Researcher: Which surface of the target, a NUDIX domain-containing protein from Bacillota, does the binder cover?

Target: MLDKKITDSFVFRQGEPQYISRISRYGARGILLNAKKQVALMYMRNKGLYKLPGGGIDENETKEEAFTREVKEETGYHCHIISYLGSIEEHKLEKNFLHISYCFLAETVGKKGSLHLTKKEKSLGFKHQWFSIDEAIKMMEKSISSCNQYGMLFTLTRDKTILEYYKEEMDRDGDIA

Starting binder: GLSPEKRRLIESLLREFFEEYGLDEEQKDKVATLMDILKFRLKGMNDEELREFVREHVEAVARGDFDIDDLLF

A model of the two together, with the target as the first chain:
């Protein structure tokens, strides 16, 4: 099960890990598969960067409800959660900000509907695209190498970590056969 | 979630500090987004802590010292 603590030292490859004790935000995100078993990434046109679908958990909803809601808003698809992958912590020391992400594996259900992007997501030009798992990881590597923004580097590193975890689970399941 | 009383207090504090620091509409939108991001932390605060927390964040946005993207995604 995924259980990862991402720190400044992990993201910037220097120093010792430092942790934040007080949680600032909870989010839900993950791997959304289409019928061809391709993974969705959200392209942020105005940044030229990719991220997994997801967002913050709203009041009076479960983490599962938050994930399915974010998928619907950002991609237009209803989805079925296949499994809970685990959690990731982002310890953003410079911002004294601890973000907990609950991570899911899901598949699309039915046809694409209308989107409900936030004002910020519209301004960034959010648009989902489909990739094989290997291509998705490569897109995250390219996004990280081109990014100089502190918090975005955490987002990109977190999402690459989730994709790598899923790939390792796929490879282990194939080896069991 | 936040209690109705705490929501009303936050809204009142935002109005007060928006005027005090002279925020434009874009800056007000940034503060609203930031309060939504941090709602879990707001829930645990007493009124005095809440007032200082809201003021600090409104002031930071007003100064241009804040990149919302550091916390948003």
């Amino acid at each position: 099960m995924l259980d990862k603590k991402i720190t400044d030292s992990f993201v910037f490859r220097q120093g010792e890990p430092q942790y934040i004790s007080r949680i600032s935000r909870y989010g839900a995100r993950g791997i959304l598969l289409n019928a061809k078993k391709q993974v969705a990434l959200m392209y942020m046109r105005n940044k030229g960067l990719y991220k997994l679908p997801g967002g913050g958990i709203d009041e009076n909803e479960t983490k599962e409800e938050a994930f399915t809601r974010e998928v619907k808003e950002e991609t237009g698809y209803h989805c079925h959660i296949i499994s809970y992958l685990g959690s990731i912590e982002e310890h953003k020391l410079e911002k004294n900000f601890l973000h907990i992400s609950y991570c899911f594996l899901a598949e699309t259900v039915g046809k694409k509907g209308s989107l409900h992007l936030t004002k910020k997501e519209k301004s960034l030009g959010f648009k989902h695209q489909w990739f094989s798992i290997d291509e998705a990881i490569k897109m995250m590597e390219k996004s990280i190498s081109s990014c100089n923004q502190y918090g975005m580097l955490f987002t990109l590193t977190r999402d690459k970590t989730i994709l790598e975890y899923y790939k390792e689970e796929m490879d282990r399941d194939g080896d069991i056969a | 979630g936040l209690s109705p009383e705490k929501r009303r207090l936050i809204e009142s504090l935002l109005r007060e500090f928006f005027e005090e620091y002279g925020l434009d509409e874009e800056q007000k939108d940034k503060v609203a987004t930031l309060m939504d991001i941090l709602k879990f932390r707001l829930k645990g605060m007493n009124d005095e802590e809440l007032r200082e927390f809201v003021r600090e964040h409104v002031e930071a946005v007003a100064r241009g010292d804040f990149d919302i993207d550091d916390l948003l995604f």

Modeller: It covers several strands and the neighbouring loops and helices, a surface rich in lysine and arginine with hydrophobic patches between them. The binder meets it mainly with its second helix and C-terminal tail. All structures and outcomes here are computed, with none measured at the bench.

Researcher: The first round is D24T+K39R+L71Y+L72R. In the binder, Asp24 has no steady contact, and Lys39 pairs with target Asp58. Leu71 rests on target Lys95 and Phe97, Leu72 on Lys120, and both hydrogen-bond to target Arg25 through their backbones.

Modeller: Together they are expected to enhance affinity, and this becomes the parent sequence. Arg39 keeps the salt bridge and adds a hydrogen bond to the backbone of target Ile57. Tyr71 and Arg72 retain the old contacts, though Arg72 sits near the like charges of target Lys47 and Lys120. Thr24 stays unengaged. No single change can be credited.

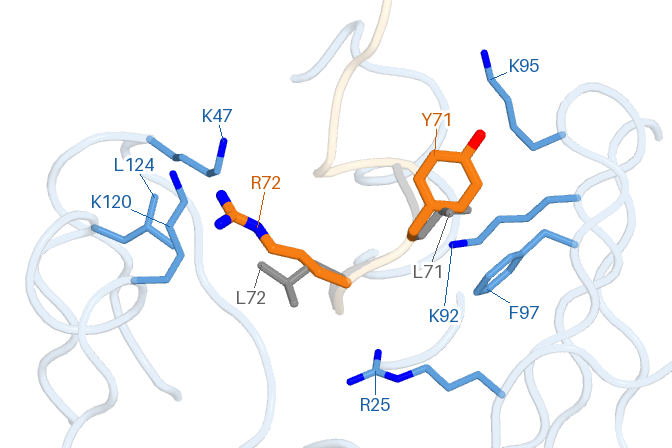
L71Y and L72R near target Arg25, Lys95, Phe97 and Lys120, with old side chains gray, new ones orange and target residues blue. Each close-up shows one of several predicted models, with close polar atoms joined by dashes; some don't hold up in repeat predictions, and the text doesn't count them.

Researcher: What about F73L? The binder's terminal Phe73 nestles among target Met44, Lys51, Leu124, Phe126, Met152 and Thr155.

Modeller: That is expected to reduce affinity sharply. Leucine keeps Lys51 and Leu124 and reaches target Lys120, but loses the others, along with a backbone hydrogen bond to target Arg29. It is probably too small to fill this largely hydrophobic pocket.

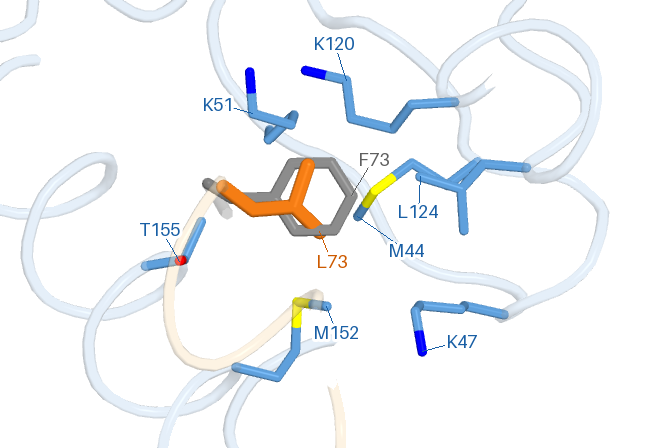
F73L among target Met44, Lys51, Leu124 and Met152.

Researcher: I37E changes a residue of the binder's second helix that lies against target Arg25 and Phe97.

Modeller: The prediction is for much reduced affinity. Glu37 forms a salt bridge with Arg25, but the Phe97 contact goes, as do the tail's backbone hydrogen bonds to Arg25. An ion pair seems a poor substitute for hydrophobic packing here.

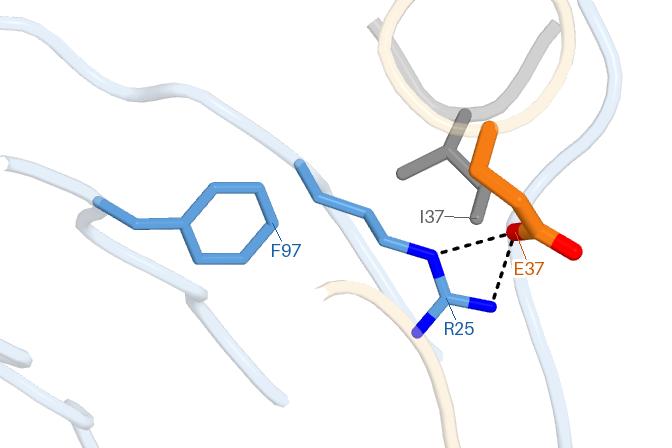
I37E beside target Arg25 and Phe97.

Researcher: And D70N? Binder Asp70 makes a salt bridge with target Lys95 and hydrogen bonds to Lys92, Gln149 and the backbone of Gly151.

Modeller: It is expected to reduce affinity greatly. The variant has no reliably predicted placement, so its contacts can't be read. Asparagine is about the same size but neutral, which suggests that the charge matters.

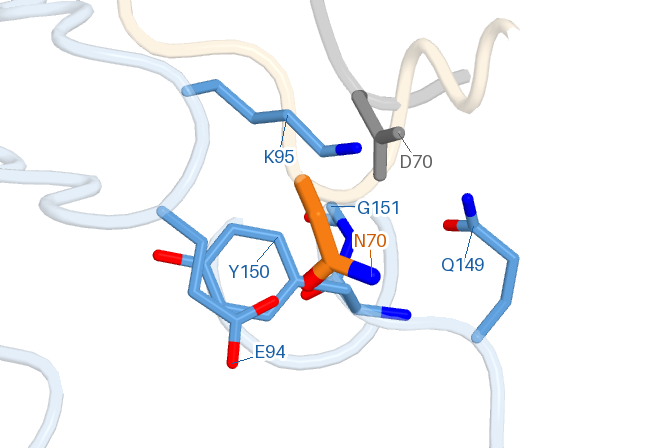
D70N laid onto the parent's pose, near target Lys95, Gln149 and Gly151.

Researcher: F40V shrinks a binder side chain that leans on target Tyr26.

Modeller: This change is expected to enhance affinity and is carried forward. Val40 touches both Tyr26 and target Ile23, while binder Arg39 now lies against target Glu59. The compact side chain may let the helix settle more snugly.

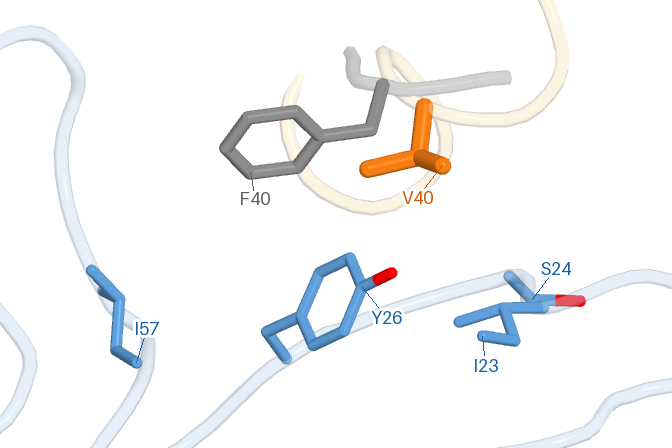
F40V with target Ile23 and Tyr26.

Researcher: How does R41M fare? Binder Arg41 touches target Ile23 and Ser24 and hydrogen-bonds to the backbone of Asn96, close to the like charge of Arg22.

Modeller: Reduced affinity is expected. Met41 rests against Arg22 and Ser24 but gives up Ile23 and the Asn96 bond. Those contacts apparently outweigh any relief from repulsion.

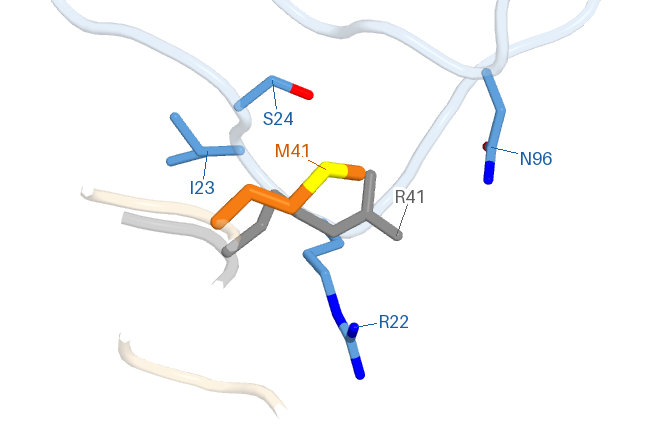
R41M near target Arg22, Ser24 and Asn96.

Researcher: Y71H replaces the binder tyrosine lying against target Lys95 and Phe97.

Modeller: It should reduce predicted affinity substantially. His71 keeps Phe97 and makes a backbone hydrogen bond to target Arg25, but loses Lys95. The smaller, more polar ring may cover this patch less well.

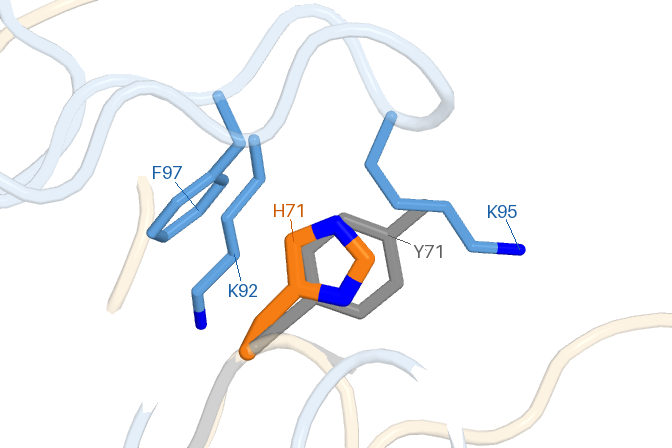
Y71H beside target Lys95 and Phe97.

Researcher: D70K reverses the charge on the binder aspartate that pairs with target Lys95.

Modeller: Affinity is expected to be greatly reduced, and the binder again finds no dependable position. A lysine facing Lys95 would plausibly turn attraction into repulsion.

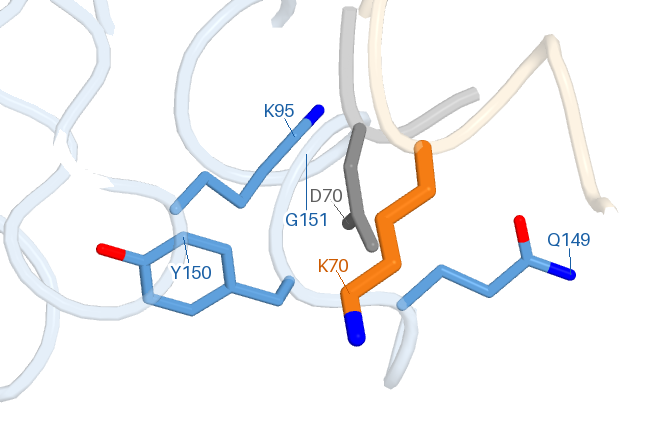
D70K near target Lys95, Gln149 and Gly151.

Researcher: What does Y71W do, with a larger ring where the binder's tyrosine meets target Lys95 and Phe97?

Modeller: It is expected to reduce affinity by a wide margin. Trp71 touches both residues, so its own contacts don't explain this. As with histidine, binder Asp67 loses packing against target Gln149, and binder Asp69 against target Met152. Either ring may shift the tail.

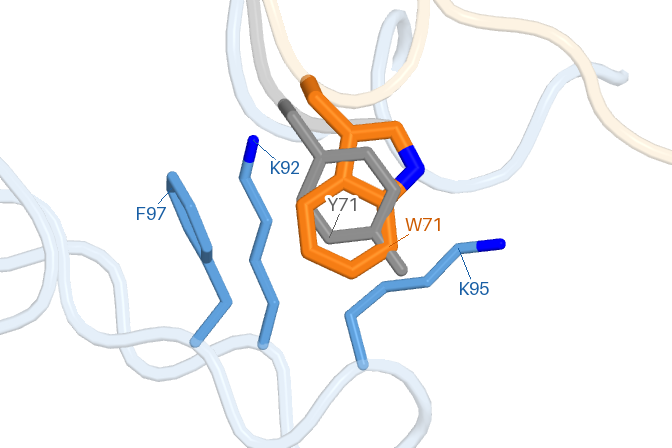
Y71W beside target Lys95 and Phe97.

Researcher: R41F puts a ring in place of the binder arginine that touches target Ile23 and Ser24 and bonds to Asn96.

Modeller: Predicted affinity is reduced. Like methionine, Phe41 contacts target Arg22 and Ser24 without Ile23 or Asn96. Binder Glu49 gains a salt bridge with Arg22, but binder Ile37 loses target Phe97. Both replacements lack a side-chain hydrogen-bond donor, which may be their shared weakness.

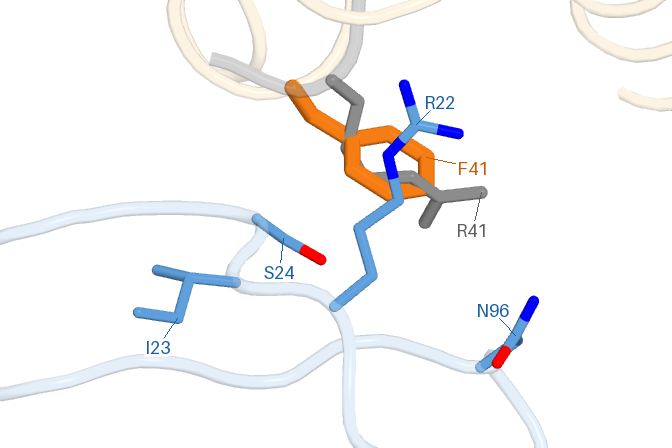
R41F near target Arg22, Ser24 and Asn96.

Researcher: And D70F, at the binder aspartate held by target Lys92, Lys95, Gln149 and Gly151?

Modeller: Expect it to reduce affinity steeply. Phe70 keeps the backbone bond to Lys92 and spreads across target Lys92, Glu94, Lys95, Phe97 and Tyr150, but the salt bridge and the bonds to Gln149 and Gly151 vanish. Broader contact seemingly can't replace the carboxylate, which all three substitutes lack.

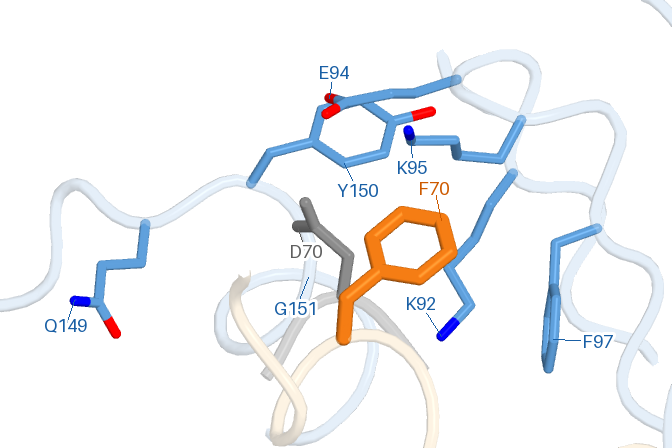
D70F among target Lys92, Lys95, Phe97 and Tyr150.

Researcher: I37W enlarges the binder isoleucine that sits against target Arg25 and Phe97.

Modeller: Strongly reduced affinity is the prediction. Trp37 touches only Arg25, and binder Phe73 loses its backbone bond to target Arg29. Like glutamate, tryptophan misses Phe97, so shape probably matters as well as hydrophobicity.

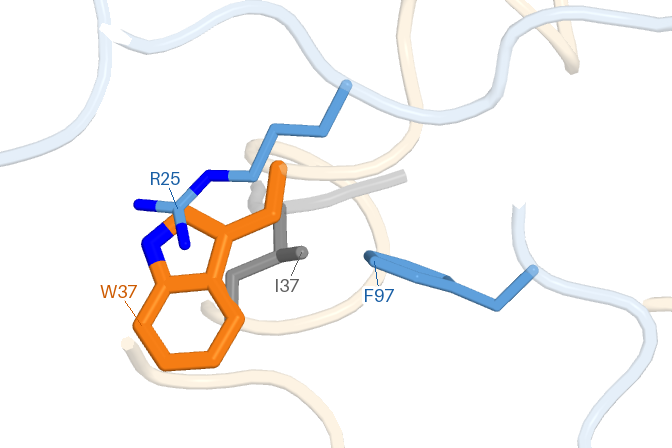
I37W beside target Arg25 and Phe97.

Researcher: Next is I37Q+D67E+D69S+R72L. Binder Ile37 contacts target Arg25 and Phe97, and Asp67 hydrogen-bonds to target Gln149. Binder Asp69 pairs with target Lys47 and touches Met152, while Arg72 bonds to Arg25 through its backbone.

Modeller: The combination is expected to reduce affinity heavily. Gln37 hydrogen-bonds to Arg25 but loses Phe97, and Glu67 only grazes Lys47 and Gln149. Ser69 trades its contacts for a hydrogen bond to Gln149. Leu72 keeps the backbone bond and meets target Lys120. Losing Phe97 fits the earlier results at position 37, but the blame can't be apportioned.

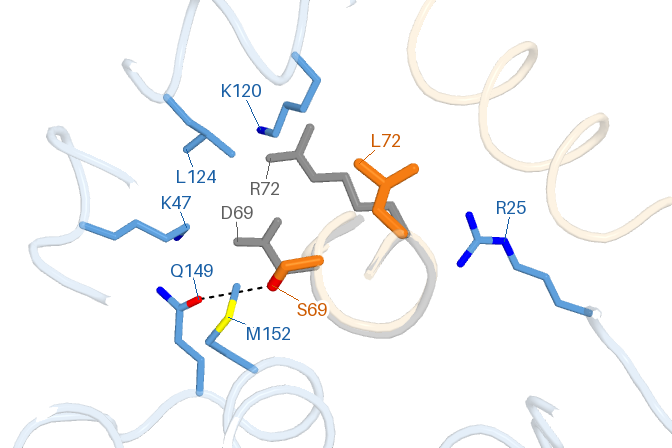
R72L and D69S near target Arg25, Lys47, Lys120 and Gln149.

Researcher: What of T33V+R39K+Y71L+R72H? Binder Thr33 hydrogen-bonds to target Lys120, and Arg39 to the backbone of target Ile57. The binder's Tyr71 covers target Lys95 and Phe97, and Arg72 has its backbone bond to target Arg25.

Modeller: These are expected to reduce affinity considerably. Val33 has no lasting contact, Lys39 merely brushes target Ile57, Asp58 and Glu59, and His72 only skims Arg25 and Lys120. Leu71 keeps both partners. The lost hydrogen bonds are a plausible cause, though no change is isolated.

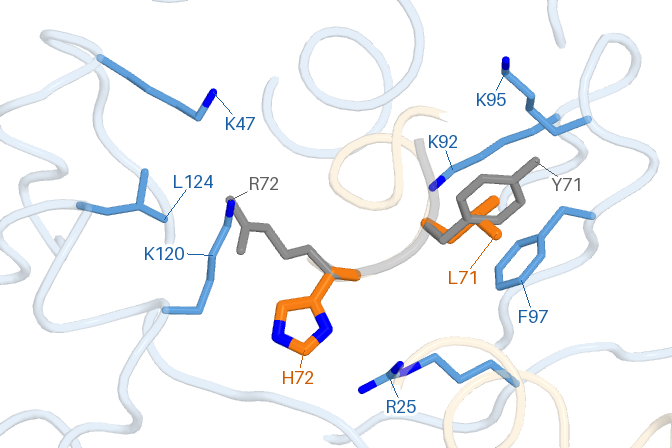
Y71L and R72H near target Arg25, Lys95, Phe97 and Lys120.

Researcher: L38M alters the binder leucine resting on target Phe97.

Modeller: Enhanced affinity is expected, and the change joins the parent sequence. Met38 keeps Phe97 and also reaches target Ser24, while binder Arg41 gains a hydrogen bond to the backbone of target Arg22. The longer, flexible side chain probably fits this space better.

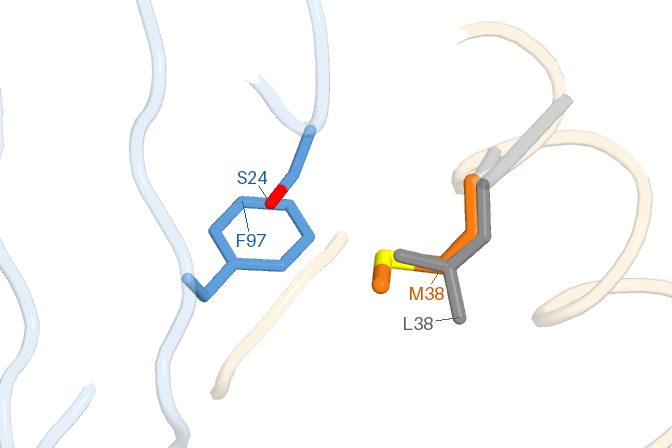
L38M with target Ser24 and Phe97.

Researcher: And K43M? Binder Lys43 has no steady contact with the target.

Modeller: Affinity is expected to stay about the same, so the parent sequence keeps lysine. Met43 doesn't engage the target either, which likely explains the indifference.

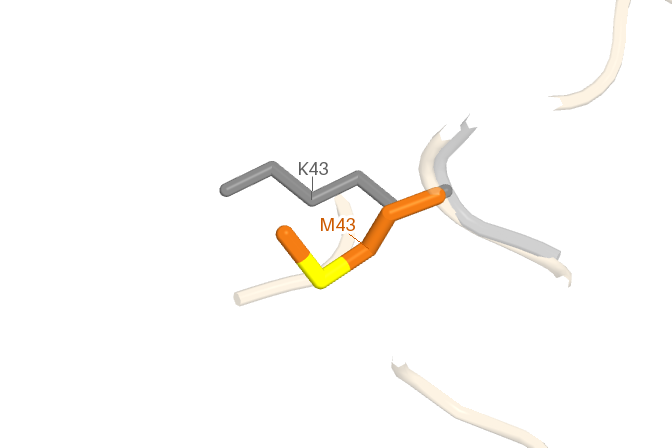
K43M, with no target residue close enough to be drawn.

Researcher: Which design comes out best overall?

Modeller: The one carrying D24T+L38M+K39R+F40V+L71Y+L72R. It is expected to enhance affinity greatly over the start, and its interface is predicted with confidence.

Final binder: GLSPEKRRLIESLLREFFEEYGLTEEQKDKVATLMDIMRVRLKGMNDEELREFVREHVEAVARGDFDIDDYRF

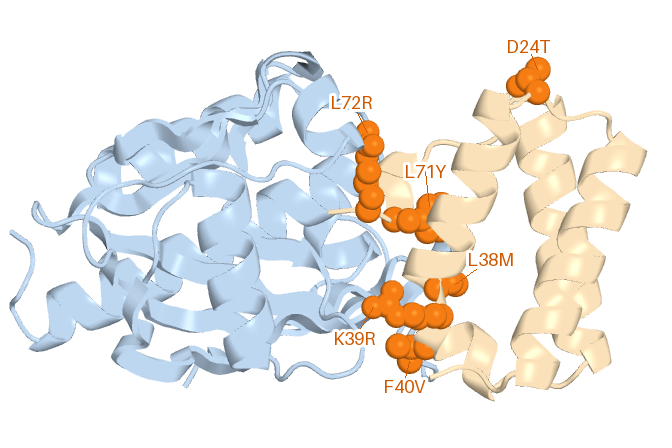
The final complex, with the target pale blue, the binder pale orange and side chains that differ from the start as orange spheres.

Researcher: So what does this target want from a binder?

Modeller: In the binder's tail, the predictions favor a negative charge at 70 facing target Lys95, tyrosine at 71 against Lys95 and Phe97, and phenylalanine at 73 in the pocket lined by target Met44, Leu124, Phe126 and Met152.

In the helix, they favor well-fitted hydrophobic side chains: Ile37 and Met38 against target Phe97, and a compact Val40 by target Ile23 and Tyr26. Arginine is preferred at 41, where it reaches the backbone of target Asn96. Binder Thr33, Arg39, Asp67, Asp69 and Arg72 add polar contacts, but they change only in groups, so their individual worth is uncertain.

The changes to avoid, on these predictions, are removing the carboxylate at 70, shrinking 73, placing charge or bulk at 37, making 41 hydrophobic, and putting histidine or tryptophan at 71. A new salt bridge or a broader contact does not appear to repay the loss of an interaction that already fits.